Scientist: How does a small helical protein grip a helix covered in long, charged and polar side chains? That is the problem at this site on large ribosomal subunit protein bL9 from Mesomycoplasma hyopneumoniae.

The target sequence, which may be one domain of the protein, is: MKVILIKDTKDGKANTIIDVSPGYATNFLFKNKLAEPLNARTEKLLVKRKQQIEIEKQEKQEQIAKLKIEIEKLVLWFKLKGNKESVHGAITAKKIKKELEIKGIFVDKQAIQTSGISTFGTSFVDIKLSSQTIAKLKINITKDE

The starting minibinder is: SLLQLIILAAKIAKTRRELRQVRREIKKSKGQDRADDEEEEQILERQLSLFQAMFRRALRAYIEELANQ

Predicted structure:
Amino acid sequence: MKVILIKDTKDGKANTIIDVSPGYATNFLFKNKLAEPLNARTEKLLVKRKQQIEIEKQEKQEQIAKLKIEIEKLVLWFKLKGNKESVHGAITAKKIKKELEIKGIFVDKQAIQTSGISTFGTSFVDIKLSSQTIAKLKINITKDE
Amino acid sequence: SLLQLIILAAKIAKTRRELRQVRREIKKSKGQDRADDEEEEQILERQLSLFQAMFRRALRAYIEELANQ
Repeated sequence: MKVILIKDTKDGKANTIIDVSPGYATNFLFKNKLAEPLNARTEKLLVKRKQQIEIEKQEKQEQIAKLKIEIEKLVLWFKLKGNKESVHGAITAKKIKKELEIKGIFVDKQAIQTSGISTFGTSFVDIKLSSQTIAKLKINITKDE
Repeated sequence: SLLQLIILAAKIAKTRRELRQVRREIKKSKGQDRADDEEEEQILERQLSLFQAMFRRALRAYIEELANQ
């Protein structure tokens, strides 16, 4: 018989239709609320669940793309103390996060992929927005007099 | 764009109609049928909220575009 999985199981992923024996469906899947029978009402509901998942996926992808563009338009300016050929201190992910927040951009500190930057001039810092999307943030460090 | 706003407004209107319909069905339904209708209502409420947020962002972008002309 055909059933709709409500949860991920060994038999398949949630929101998929699988064909199983009537005994397995009745005595295990339905009793444990892992699946529901396929009928007109549950098929309509499945379509609605899939539509919502796709809308949310596309919205999240749009938000990530917009955030990447906003980050890549920025230049953050920092100052570090130093003399002649040595720089004292570093621009940390914490400082970068704080400056991004001032600009209205909110990212987790863990997304800011740097161990610290201790060089004068222009550098790029990777901001991991998703498993597949990295924004390159331009920073400029000048000498603090 | 204006086209994006028209499309989103149509989706909002459609989602509101579906939501009114499912809420009428909930008043008549019992047991598992009511539980199914209530889940549909929850999904439609999430869709409506998402389309409204998308509409607000598209409207802000459109107004900003007009201001730059």

Colleague: The site is rich in arginine and lysine at one end and glutamate at the other, with a leucine and an isoleucine along the way. All structures and outcomes here come from computation, not from experiment. Each design is compared with the best one so far, which we call the template.

Scientist: Take D37W. Asp37, on the binder's second helix, forms a salt bridge with the target's Arg41. What does tryptophan do there?

Colleague: It is predicted to weaken binding. The complex has no reliable modelled arrangement, so I can't say what Trp37 touches. A plausible reason is that a bulky neutral ring cannot supply the negative charge that pairs with Arg41. Asp37 stays.

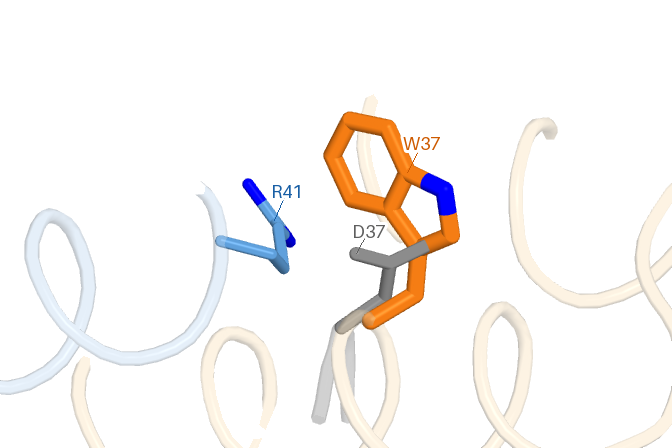
D37W beside the target's Arg41, with the old side chain in gray, the new one in orange and the target residue in blue. Dashes in these pictures mark polar contacts in a single prediction; the text goes by what most predictions agree on, which may be fewer bonds.

Scientist: On the same helix, Ile43 rests against the target's Lys48 and Arg49. How does I43A fare?

Colleague: The predicted effect is strongly negative, and the binder's placement becomes uncertain. Lysine and arginine carry their charges on long hydrocarbon stems, which a nonpolar side chain can cover. Alanine is probably too short to do that, and the template keeps its isoleucine.

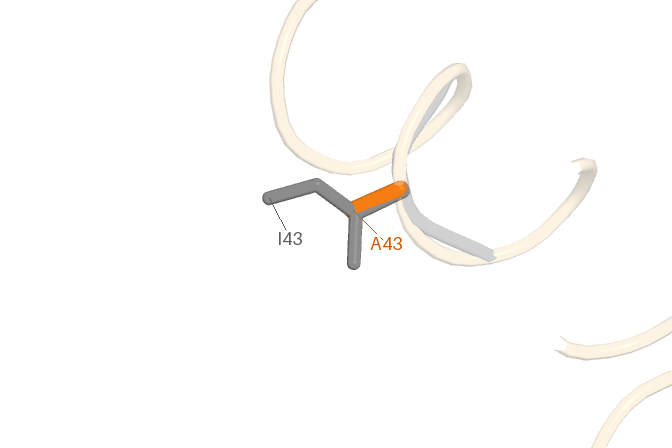
I43A, with the old binder laid onto the new pose and no target residue close enough to be drawn.

Scientist: One turn back, the binder's Glu39 lies against the target's Leu45 and makes a salt bridge with Arg49. What about E39Q?

Colleague: That design comes out behind in the prediction, without a trustworthy picture of its contacts. Glutamine has nearly the shape of glutamate but no charge, which suggests that the attraction to Arg49 matters.

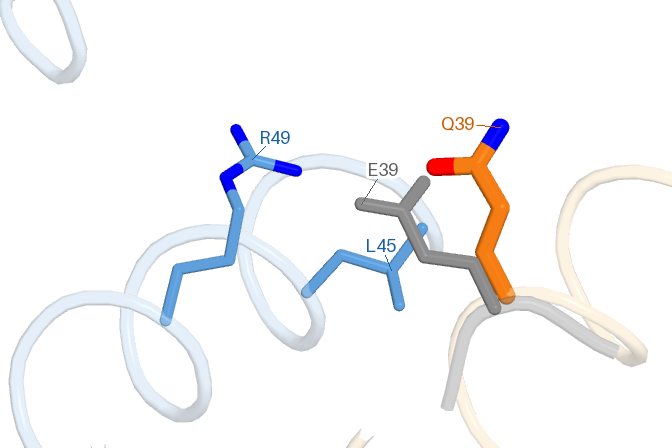
E39Q with the target's Leu45 and Arg49.

Scientist: And E39A, which trims that same neighbor of Leu45 and Arg49 to a methyl group?

Colleague: It too is predicted to be damaging, and again the geometry is unresolved. Both replacements remove the negative charge, so the missing salt bridge is the simplest shared explanation. Glu39 stays.

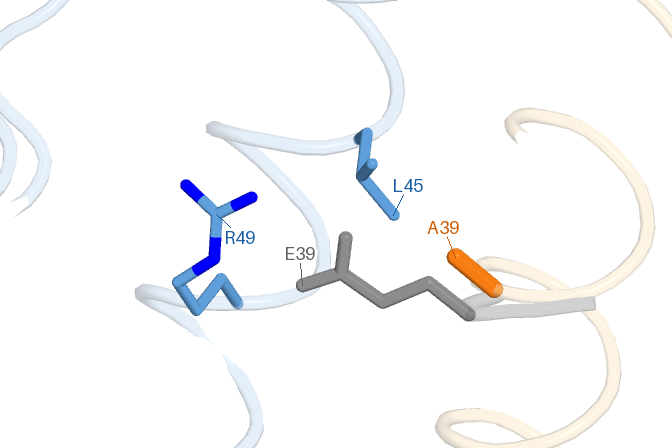
E39A with the target's Leu45 and Arg49.

Scientist: Farther along the second helix, Phe51 touches the target's Ile55. What happens with F51Y?

Colleague: It is predicted to be tolerated, with no real gain. Tyr51 still meets Ile55, and elsewhere the binder's Glu40 settles against the target's Lys44. The ring seems to do the same job with or without a hydroxyl, so the template is unchanged.

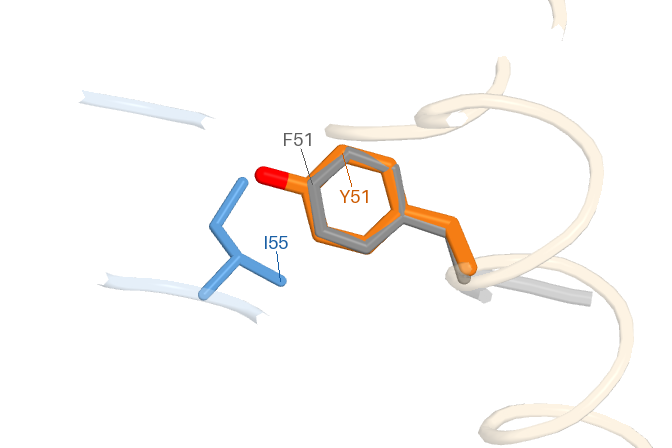
F51Y next to the target's Ile55.

Scientist: Arg57, also on the second helix, pairs with the target's Glu59. How does R57F compare?

Colleague: The modelled interface deteriorates, and no dependable contacts can be assigned to Phe57. In this template, giving up a positive charge at the acidic end of the site may cost more than the ring can return. Arg57 is retained.

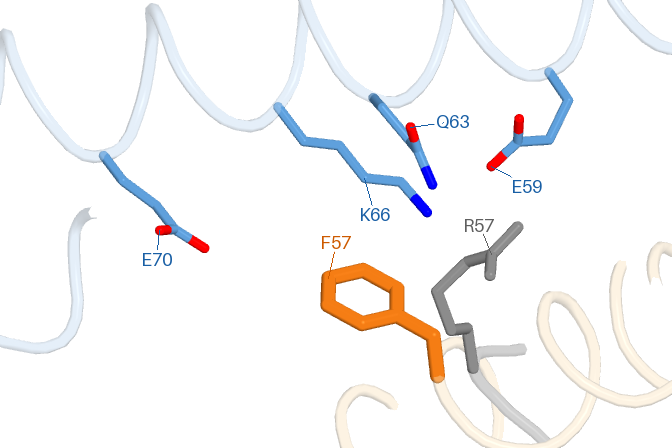
R57F with the target's Glu59, Gln63, Lys66 and Glu70.

Scientist: Gln4, on the binder's first helix, has no lasting contact with the target. What does Q4R do?

Colleague: It is predicted to strengthen binding. Arg4 forms a salt bridge with the target's Glu62. Its length and positive charge apparently let the first helix reach an acidic residue that glutamine leaves alone. This design becomes the template.

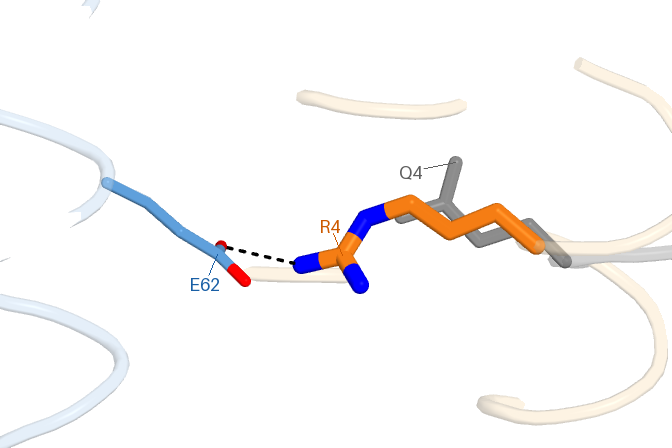
Q4R with the target's Glu62.

Scientist: Back on the second helix, the binder's Asp36 touches the target's Arg41 and Leu45 and sits near the target's own Glu36. What is the result of D36Y?

Colleague: The modelled interface improves. Tyr36 lies across Arg41, Thr42 and Leu45, and the binder's Asp37 now also nestles against Arg41. The replacement removes a close approach of like charges and adds a broad packing surface. Either could explain the gain, and this design doesn't separate them. D36Y joins Q4R in the template.

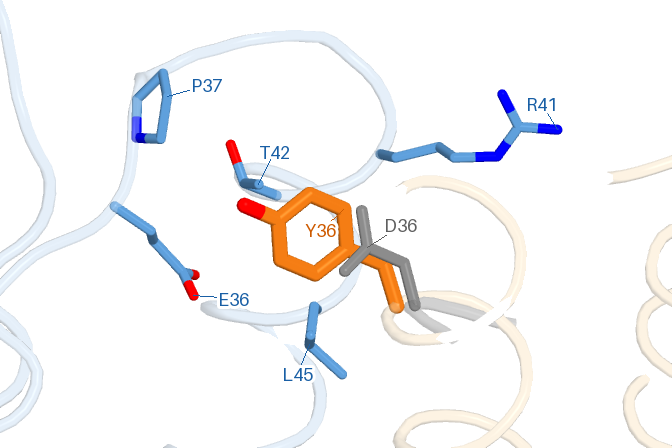
D36Y among the target's Glu36, Pro37, Arg41, Thr42 and Leu45.

Scientist: In that template, Glu25 on the first helix has a salt bridge to the target's Arg41. What follows from E25Q?

Colleague: Predicted binding is about the same. Gln25 only grazes Arg41, so this bridge looks dispensable, perhaps because the binder's Asp37 already gives the arginine a partner. The replacement is not carried forward.

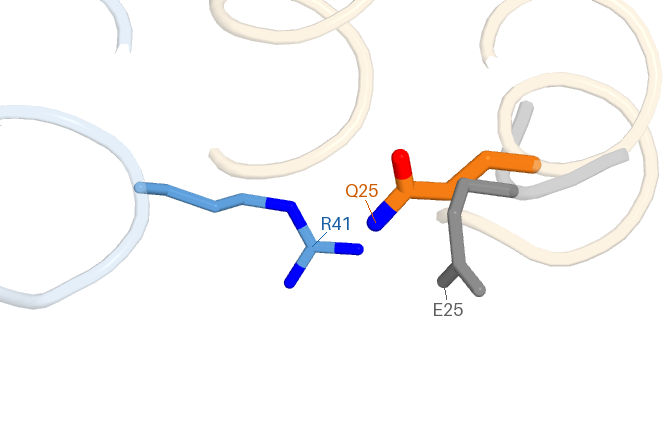
E25Q near the target's Arg41.

Scientist: Leu44, on the second helix, leans on the target's Lys48. How does L44N do?

Colleague: It comes out level in the prediction. Asn44 makes a hydrogen bond to Lys48, so a polar contact seems to stand in for a nonpolar one at little net cost. The template keeps Leu44.

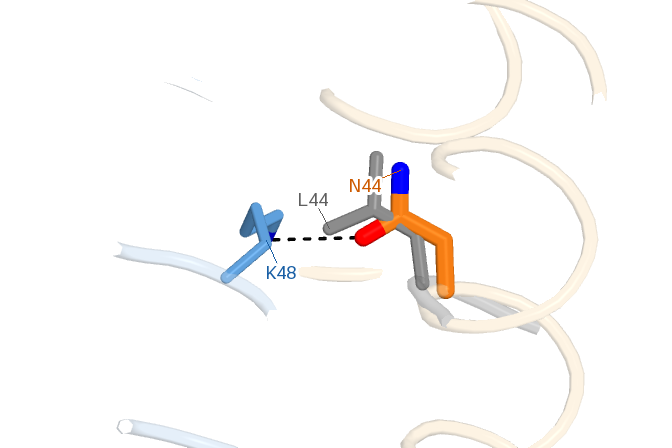
L44N with the target's Lys48.

Scientist: A turn away, the binder's Gln47 hydrogen-bonds to the target's Gln52 and touches Ile55. What about Q47I?

Colleague: That replacement is predicted to be advantageous. Ile47 gives up the hydrogen bond and fits against both Gln52 and Ile55. An exposed hydrogen bond often earns little because water competes for it, so covering nonpolar surface may be worth more here.

Contacts also shift elsewhere. The binder's Glu40 gains a salt bridge to Arg41 and packing against Lys48, and its Leu50 meets the target's Glu56. Meanwhile, the binder's Asp33 lets go of Arg41, and Asp37 loses its packing there while keeping its bridge. Some of the benefit could come from this resettling. The template is now Q4R+D36Y+Q47I.

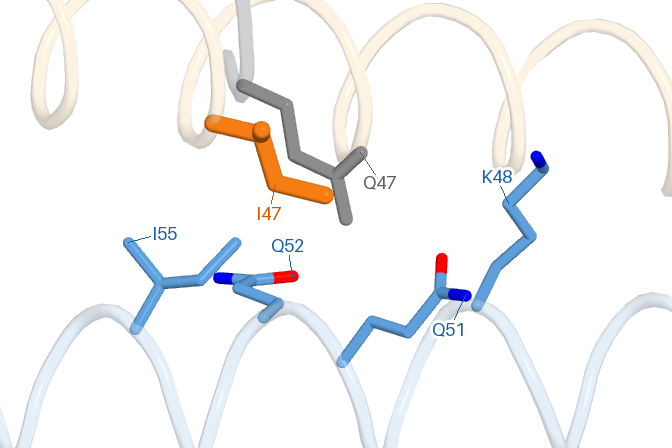
Q47I with the target's Lys48, Gln51, Gln52 and Ile55.

Scientist: Arg60, late in the second helix, makes no consistent contact with the target. What does reversing its charge with R60E do?

Colleague: The predicted effect is neutral. Glu60 forms a salt bridge with the target's Lys66, and the binder's Arg57 also comes up against that lysine. The added contacts don't explain the lack of gain. Arg60 stays.

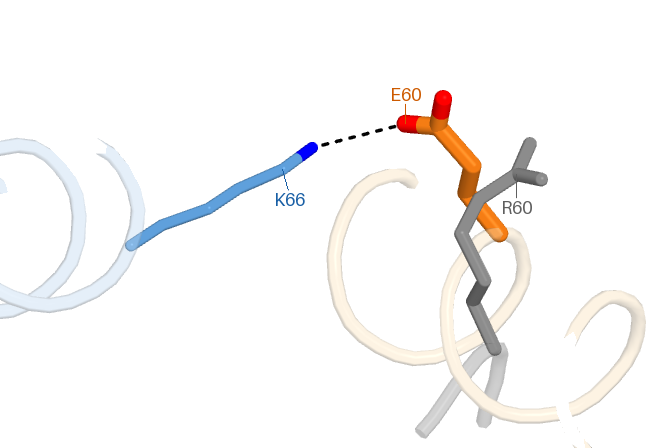
R60E with the target's Lys66.

Scientist: In the present template, the binder's Glu25 no longer has a steady partner on the target. How does E25Q behave in this setting?

Colleague: Again the prediction hardly moves. Gln25 finds no steady partner either, as one would expect of a position at the margin of the interface. The template is unchanged.

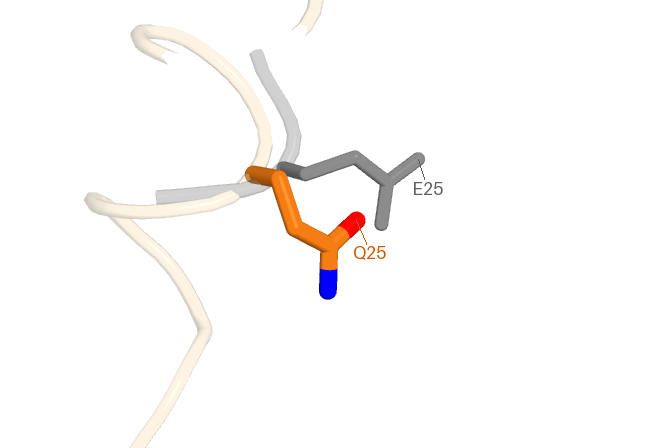
E25Q, with no target residue close enough to be drawn.

Scientist: The binder's Arg57 now bridges to the target's Glu59 and Glu62, and lies against the latter. What happens with R57Y?

Colleague: It is predicted to be tolerated, though it is not adopted. Tyr57 loses the bridges and rests on the target's Lys66 instead, so a positive charge here is not always required. The new packing may compensate, or Arg4 may now secure the acidic end. Because R57F belongs to a different template, we can't credit tyrosine's hydroxyl for the difference.

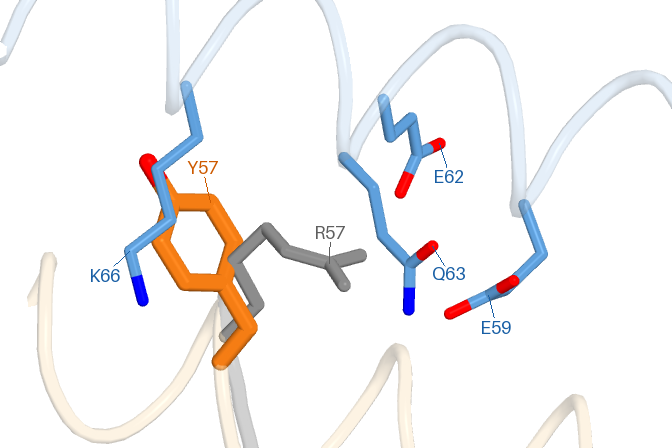
R57Y with the target's Glu59, Glu62, Gln63 and Lys66.

Scientist: The binder's Ile43 currently contacts the target's Lys48, Arg49 and Gln52. What is the effect of I43S?

Colleague: It is predicted to weaken binding. Ser43 only brushes those residues and Leu45. The binder's Tyr36 also loses contact with Leu45, its Leu50 with Glu59, and its Glu40 loses the bridge to Arg41. Its Glu25 and Asp33 regain bridges to Arg41, but these don't make up the loss. As with alanine, a small side chain probably leaves the middle of the interface underfilled. Ile43 stays.

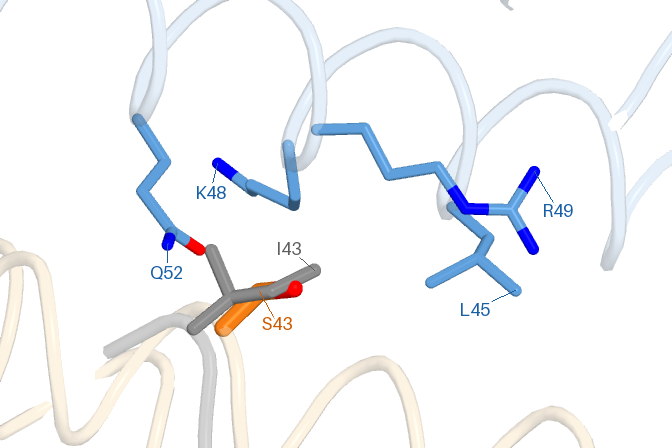
I43S with the target's Leu45, Lys48, Arg49 and Gln52.

Scientist: Next door, Leu44 still rests on the target's Lys48. How does L44F compare?

Colleague: The modelled interface is about as good as before. Phe44 keeps the contact with Lys48, and that lysine trades a salt bridge with the binder's Glu18 for one with Glu40. The binder's Arg57 also touches Lys66. With leucine, asparagine and phenylalanine all performing similarly, this position seems permissive. Leu44 is kept.

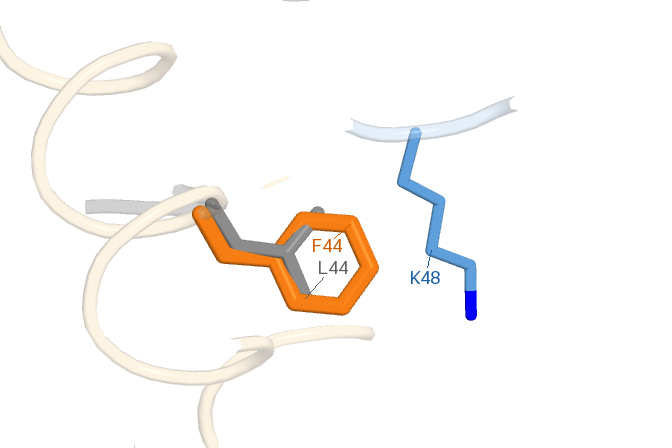
L44F with the target's Lys48.

Scientist: Which design ranks highest overall?

Colleague: Q4R+D36Y+Q47I, which comes out far ahead of the start in the prediction and has a confidently modelled interface.

Its sequence is: SLLRLIILAAKIAKTRRELRQVRREIKKSKGQDRAYDEEEEQILERILSLFQAMFRRALRAYIEELANQ

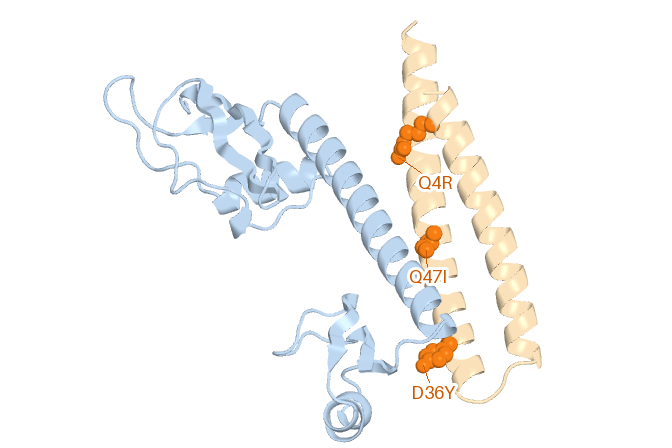
The whole final complex, with the target in pale blue, the binder in pale orange and the side chains of Q4R+D36Y+Q47I as orange spheres.

Scientist: So what does this target want from a binder?

Colleague: The predictions favor a helix with a nonpolar middle and complementary charges toward each end. In the middle, the binder's Ile43 covers Lys48, Arg49 and Gln52, while Ile47, Leu50 and Phe51 gather around the target's Ile55. At the basic end, they favor acids at binder positions 37 and 39, facing Arg41 and Arg49, and tyrosine over aspartate at 36. At the acidic end, they favor arginine at 4, reaching Glu62, with Arg57 pairing with Glu59 and Glu62, although tyrosine can serve at 57 in the best template.

They argue against shrinking Ile43, neutralizing Glu39, putting tryptophan at 37 or, at least in the starting design, putting phenylalanine at 57. Positions 25, 44, 51 and 60 accept the replacements tried without a predicted benefit, so an added salt bridge or hydrogen bond is not enough by itself to make a better design.